Tuning a nanobody against an acyl carrier protein

The starting design is a 126-residue nanobody that sits against a largely helical face of an acyl carrier protein from Eubacteriales, using all three of its binding loops (CDR1, CDR2 and CDR3) and part of its framework.

Target sequence: MDPQKNDLTEQEELKILGEILEAYIDTPIEKDAFLISDLGLDSFLIVYFISEVDDRFGVTIEMPEHVEYMTVQDVLDQLNQKN

Starting nanobody: QVQLQESGGGLVQAGGSLRLSCAASGRTDSILVMGWYRQAPGKEREFVATISRRGVTLYADSVKGRFTISRDNAKNTVYLQMNSLKPEDTAVYYCAAGVLDGSSGPGRPGSLEIYWGQGTQVTVSS

In silico complex, binder last:
């Protein structure tokens, strides 16, 4: 496979999100996973995770009003607006 | 080792405001997140607000729109501005810091250890 070089594909973004959380969760990260109810992140880990995402991608992820409904896909959606 | 000192608690009328401060000392360069928890008599300690070194914030639903967390990285201090206080906000408020544990092994970047302050009492009278 010889893909054209863009900043990042969605698969590459998902892999990086998984690497940030690798030390804290045992499950592979799925796009539809809720950060709290599926991945088990507490208030400190969510803030840490988003801060690391901001650093790795050079972005500012906006926290939703109801973080209990935030998914991995919500993060990916914001990353994909930075092309 | 990180040490946390809270201040700014007290007695206030419902509808009033208070500003809590938490100064961190010791190995403050290892602090990744700071926040506030509270514990009312007979209840479990509950999350109030958290802020990262970059200013990413998270609030409990019960305080959204009324409380604001902020951070002064130069002073290693986090603040909690509490407005529109209600009697149900009465609690001991604890500062907390999440620190990357330097004892984590190779291949694991670290885990967050939580350090706690001694608490400051906030009492809201009706």
């Amino acid at each position: 496979m010889d893909p054209q070089k863009n900043d990042l594909t969605e698969q590459e973004e998902l892999k990086i999100l998984g690497e940030i959380l690798e030390a804290y969760i045992d499950t592979p990260i799925e796009k539809d996973a809720f950060l709290i109810s599926d991945l088990g992140l507490d208030s400190f880990l969510i803030v840490y995770f988003i801060s690391e995402v901001d650093d790795r991608f050079g972005v500012t992820i906006e926290m939703p009003e109801h973080v209990e409904y935030m998914t991995v896909q919500d993060v990916l959606d914001q990353l994909n607006q930075k092309n | 080792q990180v040490q946390l000192q809270e201040s700014g608690g007290g007695l206030v009328q419902a509808g009033g405001s208070l500003r809590l401060s938490c100064a961190a000392s010791g190995r403050t360069d290892s602090i990744l997140v700071m926040g506030w928890y509270r514990q009312a008599p007979g209840k479990e300690r509950e999350f109030v607000a958290t802020i990262s070194r970059r200013g990413v914030t998270l609030y409990a639903d019960s305080v959204k729109g009324r409380f604001t967390i902020s951070r002064d990285n130069a002073k290693n201090t986090v603040y909690l501005q509490m407005n529109s206080l209600k009697p149900e906000d009465t609690a001991v408020y604890y500062c907390a810091a999440g620190v990357l544990d330097g004892s984590s092994g190779p291949g694991r970047p670290g885990s967050l250890e939580i350090y706690w302050g001694q608490g400051t009492q906030v009492t809201v009278s009706s």

Residues are numbered sequentially along each chain, not by an antibody scheme. The nanobody's Leu32, Val33, Tyr37, Thr50, Ala96 and Ile114 gather around a hydrophobic patch formed by the target's Phe44, Val47 and Tyr48. In CDR2, Val56 rests on the same helix and Arg54 forms a salt bridge with target Asp55, while CDR3 reaches across to target Ala23 and Tyr24.

All structures and binding outcomes here are computational estimates, and none has been measured. Each candidate mutates the best design so far, called the baseline, and is compared with it.

What does Thr57Ala + Pro109Gly do, trimming one residue each in CDR2 and CDR3?

Result: Predicted affinity is essentially unchanged, and the baseline stays. Position 57 only grazes target Val47 and Met63 either way. Gly109 gives up proline's packing on target Ala23, and the backbone hydrogen bond from Gly110 to target Tyr24 disappears. Leu112 gains contact with target Leu45, which may compensate.

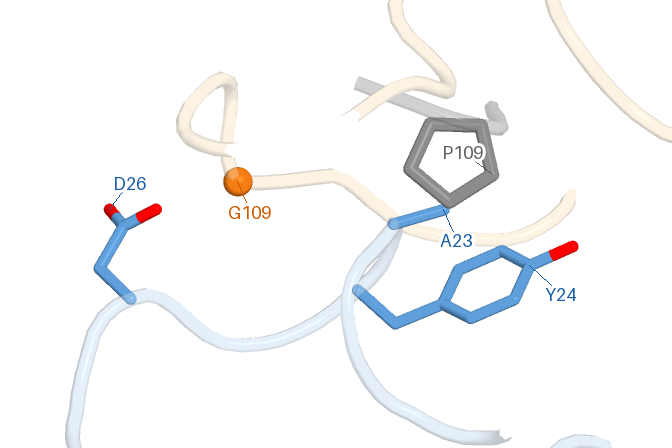
Pro109Gly near target Ala23, Tyr24 and Asp26, with the old binder overlaid on the new pose, the old side chain gray, the new residue orange and target residues blue. The close-ups each come from a single predicted structure, whose polar contacts are dashed; only those that persist from model to model count as bonds in the text.

How does an aromatic ring in CDR2, Val56Phe, fare?

Result: The mutation is predicted to weaken binding greatly and is dropped. Valine fits against target Val47, Ile50 and Ser51. The ring may be too large for that spot, but there is no reliable pose to check.

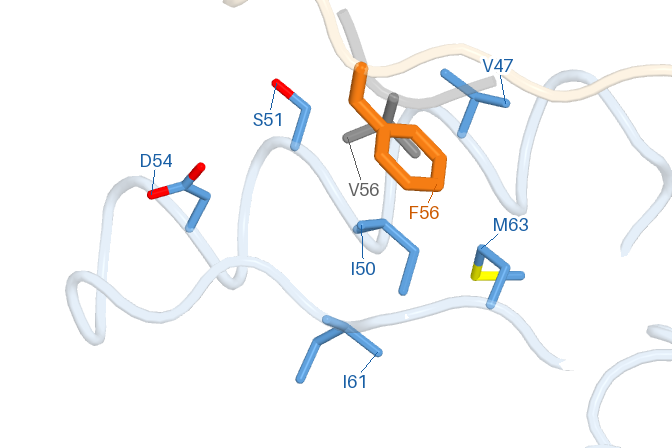
Val56Phe beside target Val47, Ile50, Ser51, Asp54, Ile61 and Met63.

What about Val56Ile, which adds a single carbon?

Result: The modelled interaction gets weaker, so valine stays. Isoleucine keeps target Ile50 and Ser51 but loses its packing on Val47. Although Arg54 gains a salt bridge to target Asp54, the site seems sensitive to even a little extra bulk.

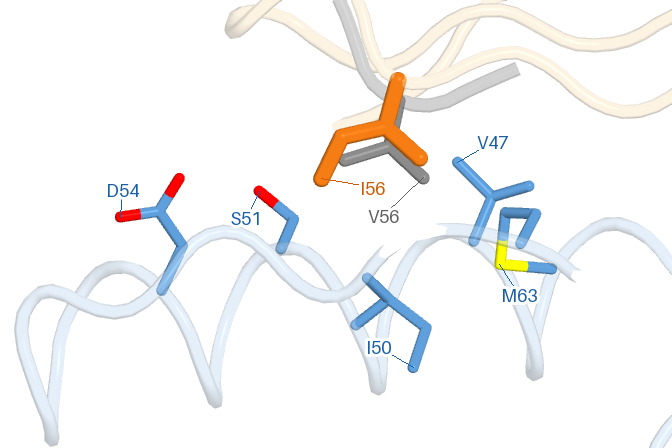
Val56Ile with target Val47, Ile50, Ser51, Asp54 and Met63.

What happens when CDR3 takes two more glycines, Ser104Gly + Ser111Gly?

Result: The modelled interface holds level, and neither mutation is kept. Position 104 has no lasting contact, and position 111 only skims the target. Gly110 again loses its hydrogen bond to target Tyr24, while Leu100 settles against that ring, perhaps an even trade.

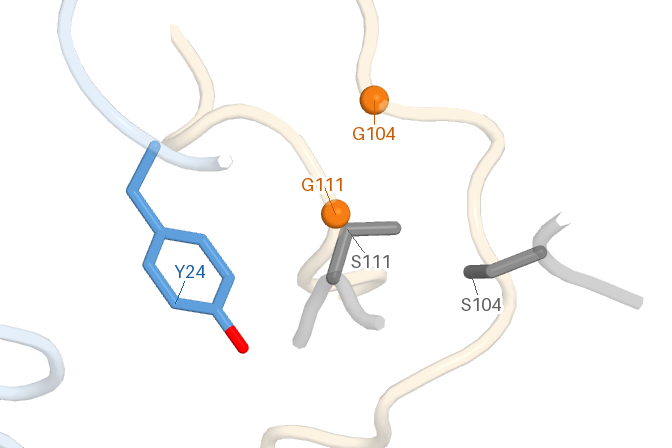
Ser104Gly + Ser111Gly, shown with target Tyr24.

How does the design respond to Ser52Tyr + Ser111Met, in CDR2 and CDR3?

Result: This candidate is expected to be a much weaker binder and is set aside. Ser52 lay at the edge of target Val47 and Ser51, and Ser111 near target Tyr24. Larger side chains could crowd either site, but the pose is too uncertain to say which matters.

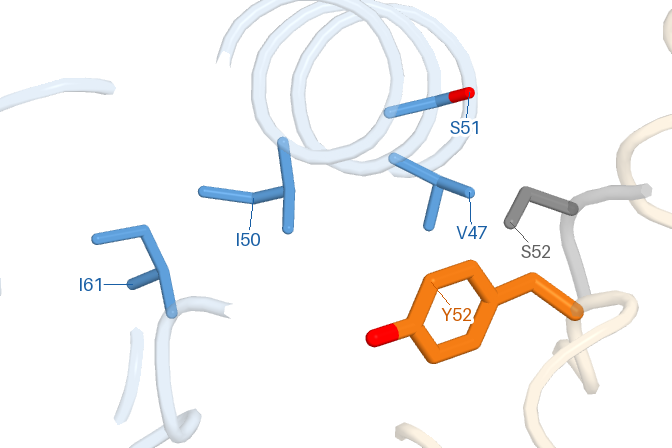
Ser52Tyr near target Val47, Ile50, Ser51 and Ile61.

What comes of Thr57Met + Gly98Leu, adding hydrophobic side chains to CDR2 and CDR3?

Result: Predicted affinity increases, and this becomes the baseline. Gly98 hardly reached target Phe44, whereas leucine packs against the ring. Met57 stays as peripheral as threonine was. Elsewhere, Ser52 gains a hydrogen bond to target Ser51 and Pro109 meets target Glu22, while Gly110 loses its bond to target Tyr24. Better burial of Phe44 is a plausible cause, though neither mutation is tested alone.

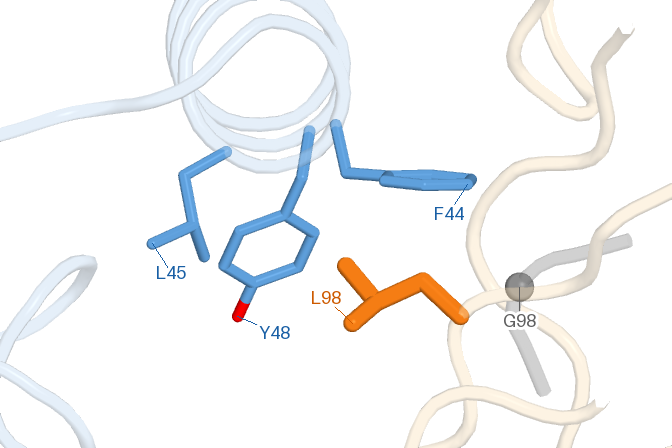
Gly98Leu with target Phe44, Leu45 and Tyr48.

On this baseline, what does Val56Ile + Arg108Asn do?

Result: The modelled interface deteriorates sharply, and the pair is discarded. Ile56 keeps valine's partners, and position 108 in CDR3 has no stable contact before or after. The losses lie farther away: Tyr37 and Thr50 lose their hydrogen bonds to target Ser43, and Ile114 leaves target Phe44.

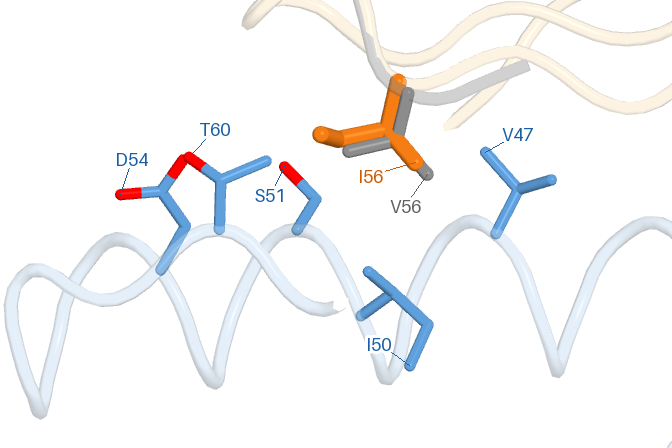
Val56Ile among target Val47, Ile50, Ser51, Asp54 and Thr60.

And Val56Ile alone on the same baseline?

Result: Predicted affinity decreases steeply, so the baseline stands. The same contacts with target Ser43 and Phe44 vanish, even as Arg54 pairs with target Asp54 and Leu98 reaches target Leu45 and Tyr48. Isoleucine is thus enough to produce the loss, possibly by shifting how the nanobody sits on the helix.

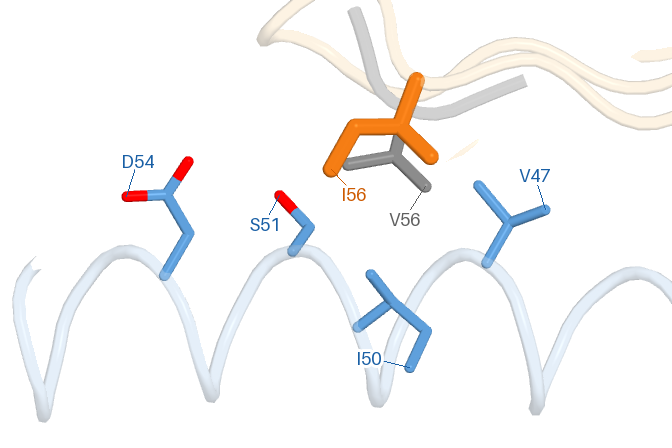
Val56Ile next to target Val47, Ile50, Ser51 and Asp54.

What is the effect of aromatic residues in CDR1 and CDR3, Leu32Phe + Pro109Trp?

Result: The pair is predicted to weaken binding substantially and is not kept. Phe32 contacts target Tyr48 as leucine did. Trp109 exchanges proline's close fit on target Glu22 and Ala23 for glancing contact with Ile20, Ala23 and Tyr48, making it the likelier cause.

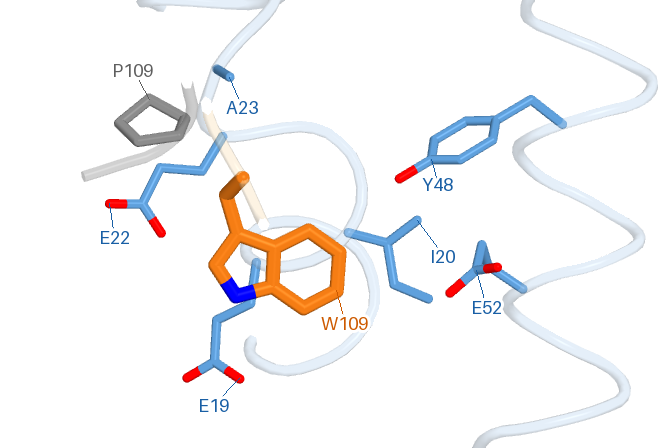
Pro109Trp with target Glu19, Ile20, Glu22, Ala23, Tyr48 and Glu52.

How does Val56Ile + Leu98Trp turn out?

Result: The modelled interaction gets far weaker, and both mutations are dropped. No dependable pose shows what becomes of the packing on target Phe44. Since Val56Ile is already costly alone, this says little about tryptophan at 98.

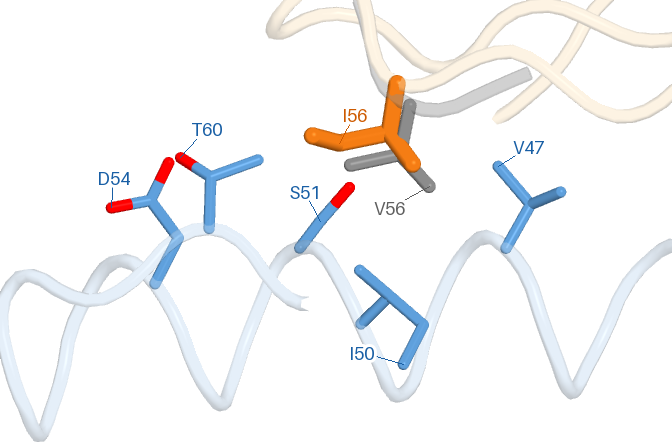
Val56Ile alongside target Val47, Ile50, Ser51, Asp54 and Thr60.

What if two CDR3 prolines are replaced, with Pro106Asn + Pro109Val?

Result: A weaker binder is expected, so the prolines remain. Asn106 loses a light touch on target Glu22, while Val109 leaves Glu22 and only brushes target Ala23. Proline restricts the backbone, so these residues may help hold the loop against the target.

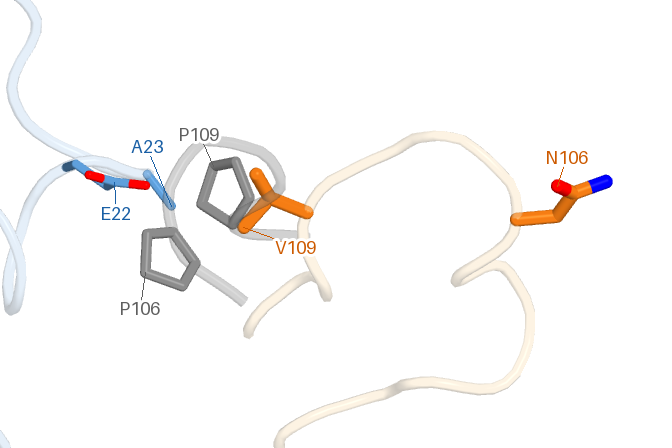
Pro106Asn + Pro109Val near target Glu22 and Ala23.

What follows from Leu32Val + Arg53Trp, in CDR1 and CDR2?

Result: The modelled interface improves, and both mutations enter the baseline. Val32 retains the contact with target Tyr48. Arg53 had no consistent partner, but tryptophan lies across target Tyr48, Ser51 and Glu52 and hydrogen-bonds to Asp55. Its broad ring and NH donor appear to suit this partly polar surface, although the gain belongs to the pair.

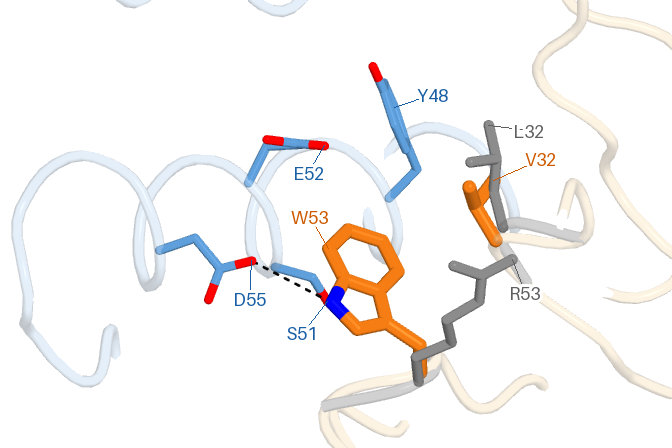
Leu32Val + Arg53Trp with target Tyr48, Ser51, Glu52 and Asp55.

Where does Val56Trp + Gly107Val lead?

Result: Predicted affinity decreases markedly, leaving the baseline as it is. Trp56 contacts target Met63 in place of Ser51, and Trp53 loses its packing on target Tyr48, Ser51 and Glu52, which suggests that CDR2 is displaced. In CDR3, Val107 lacks glycine's backbone hydrogen bond to target Glu22, so either mutation could contribute.

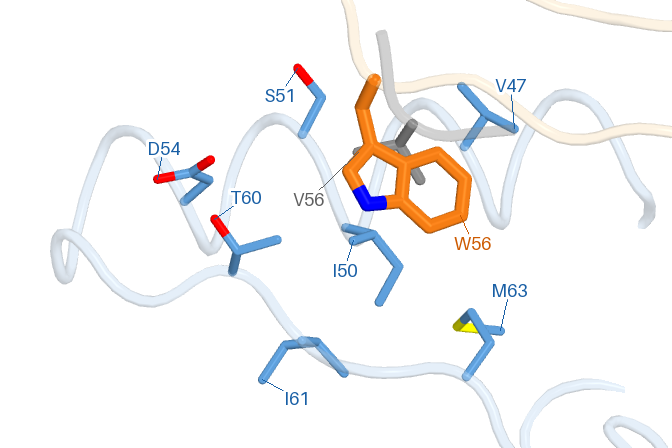
Val56Trp among target Val47, Ile50, Ser51, Asp54, Thr60, Ile61 and Met63.

What does removing a positive charge from CDR3 with Arg108Ser do?

Result: Binding is predicted to stay about the same, and the mutation is not adopted. Arginine only brushed target Glu22, and serine makes no regular contact. Even on this acidic target, a charge without a firm partner seems to add little.

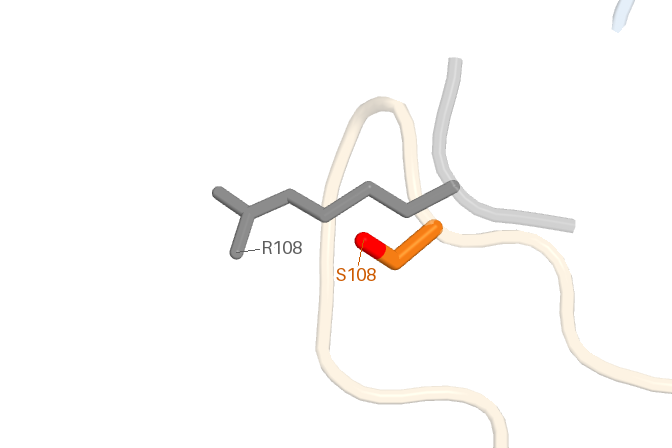
Arg108Ser, with no target residue close enough to draw.

How about Val32Phe + Thr50Val, in CDR1 and CDR2?

Result: The modelled interaction is about as strong as before, so the baseline holds. Position 32 meets target Tyr48 with either side chain. Val50 extends its packing from target Phe44 to Ser43 and Val47. Ser52 also gains target Val47 as Leu58 loses it, a reshuffle with no clear benefit.

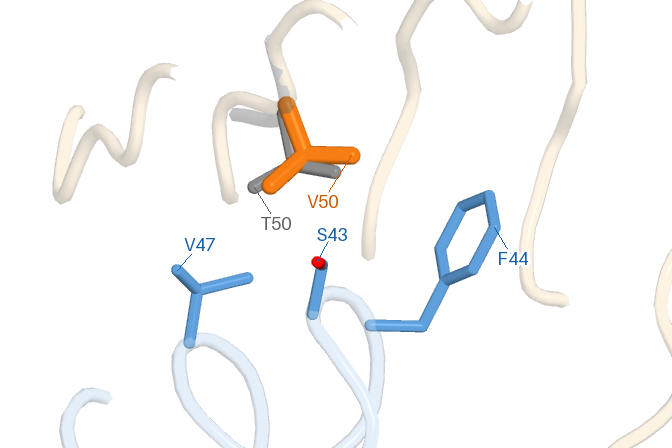
Thr50Val beside target Ser43, Phe44 and Val47.

What does Leu112Phe do in CDR3?

Result: It is predicted to strengthen binding and joins the baseline. Leucine packed only against target Tyr24, while phenylalanine spans target Ala23, Tyr24, Leu45 and Tyr48. With one mutation the credit is clear, and the likely reason is that the ring fills a hydrophobic space between the target's loop and helix.

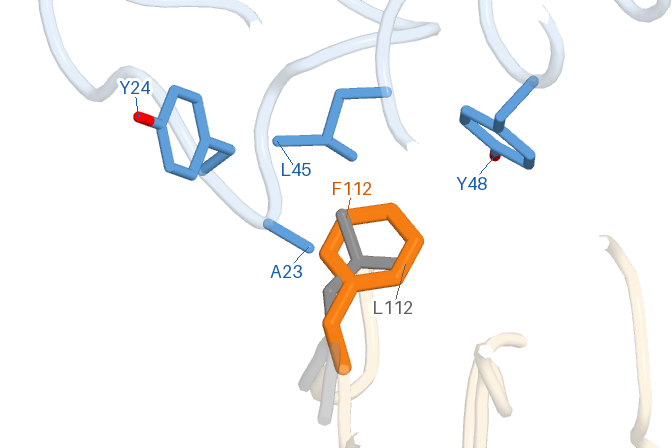
Leu112Phe with target Ala23, Tyr24, Leu45 and Tyr48.

What happens when Trp53Arg restores the original CDR2 residue?

Result: Predicted affinity hardly moves, and the baseline keeps tryptophan. Arginine loses the packing on target Tyr48, Ser51 and Glu52 and the hydrogen bond to Asp55. Ser52 and Arg54 also lose packing on target Val47 and Ser51, respectively. The contacts do not explain this outcome, which cautions against crediting Trp53 alone for the earlier gain.

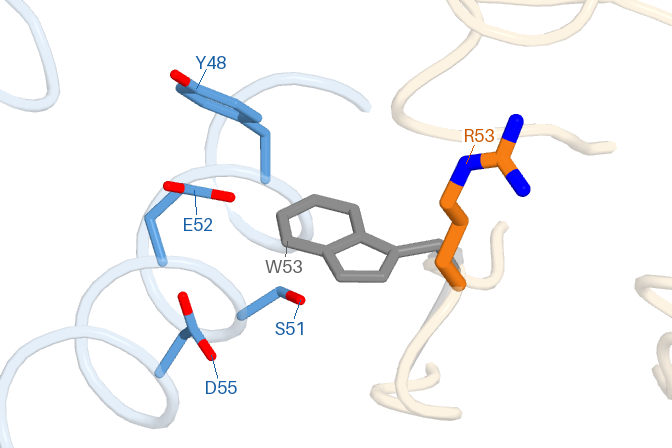
Trp53Arg near target Tyr48, Ser51, Glu52 and Asp55.

How does CDR3 respond to Gly107Ile + Phe112Leu?

Result: The modelled interface deteriorates, and the pair is rejected. Ile107 loses the backbone hydrogen bond to target Glu22, and Leu112 keeps target Tyr24 and Tyr48 but not Ala23 or Leu45. Thr50 also lets go of target Ser43, and Ser52 of target Val47. Removing the ring probably explains some of this, though Ile107 may add to it.

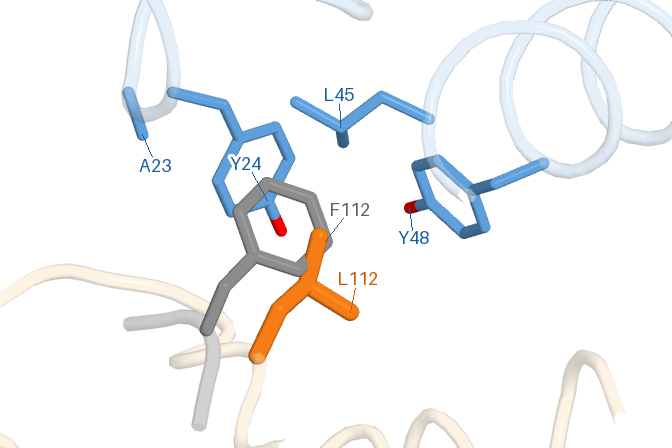
Phe112Leu beside target Ala23, Tyr24, Leu45 and Tyr48.

The best design overall carries Leu32Val + Arg53Trp + Thr57Met + Gly98Leu + Leu112Phe. Its interface is confidently modelled, and it is expected to be a much stronger binder than the starting nanobody.

Final nanobody: QVQLQESGGGLVQAGGSLRLSCAASGRTDSIVVMGWYRQAPGKEREFVATISWRGVMLYADSVKGRFTISRDNAKNTVYLQMNSLKPEDTAVYYCAALVLDGSSGPGRPGSFEIYWGQGTQVTVSS

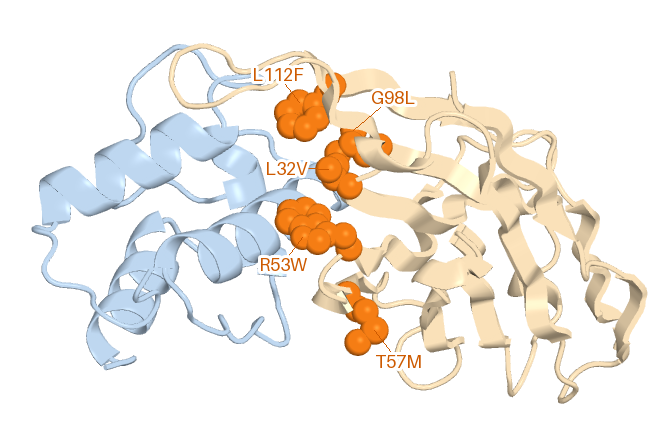
The final complex, with the target pale blue, the nanobody pale orange and side chains that differ from the start as orange spheres.

The predictions favor a binder that covers the target's Phe44, Val47 and Tyr48 with closely fitting hydrophobic side chains. The nanobody's Val33, Tyr37, Ala96, Leu98 and Ile114 surround target Phe44, and an aromatic ring at 112, the clearest single gain, links that helix to the target's Ala23 and Tyr24. Polar contacts line the edges: Tyr37 and Thr50 bond to target Ser43, Ser52 to target Ser51, and Arg54 to target Asp55. Nanobody positions 32, 53 and 108 appear more forgiving.

Above all, the predictions favor keeping valine at nanobody position 56, where isoleucine, phenylalanine and tryptophan all accompany weaker modelled binding. With less certainty, because the mutations come in pairs, they also favor a small residue at 52, glycine at 107 and the prolines at 106 and 109, although glycine at 109 is tolerated in the starting design. Added bulk seems useful where it reaches uncovered hydrophobic surface, and is best avoided where a small residue already fits.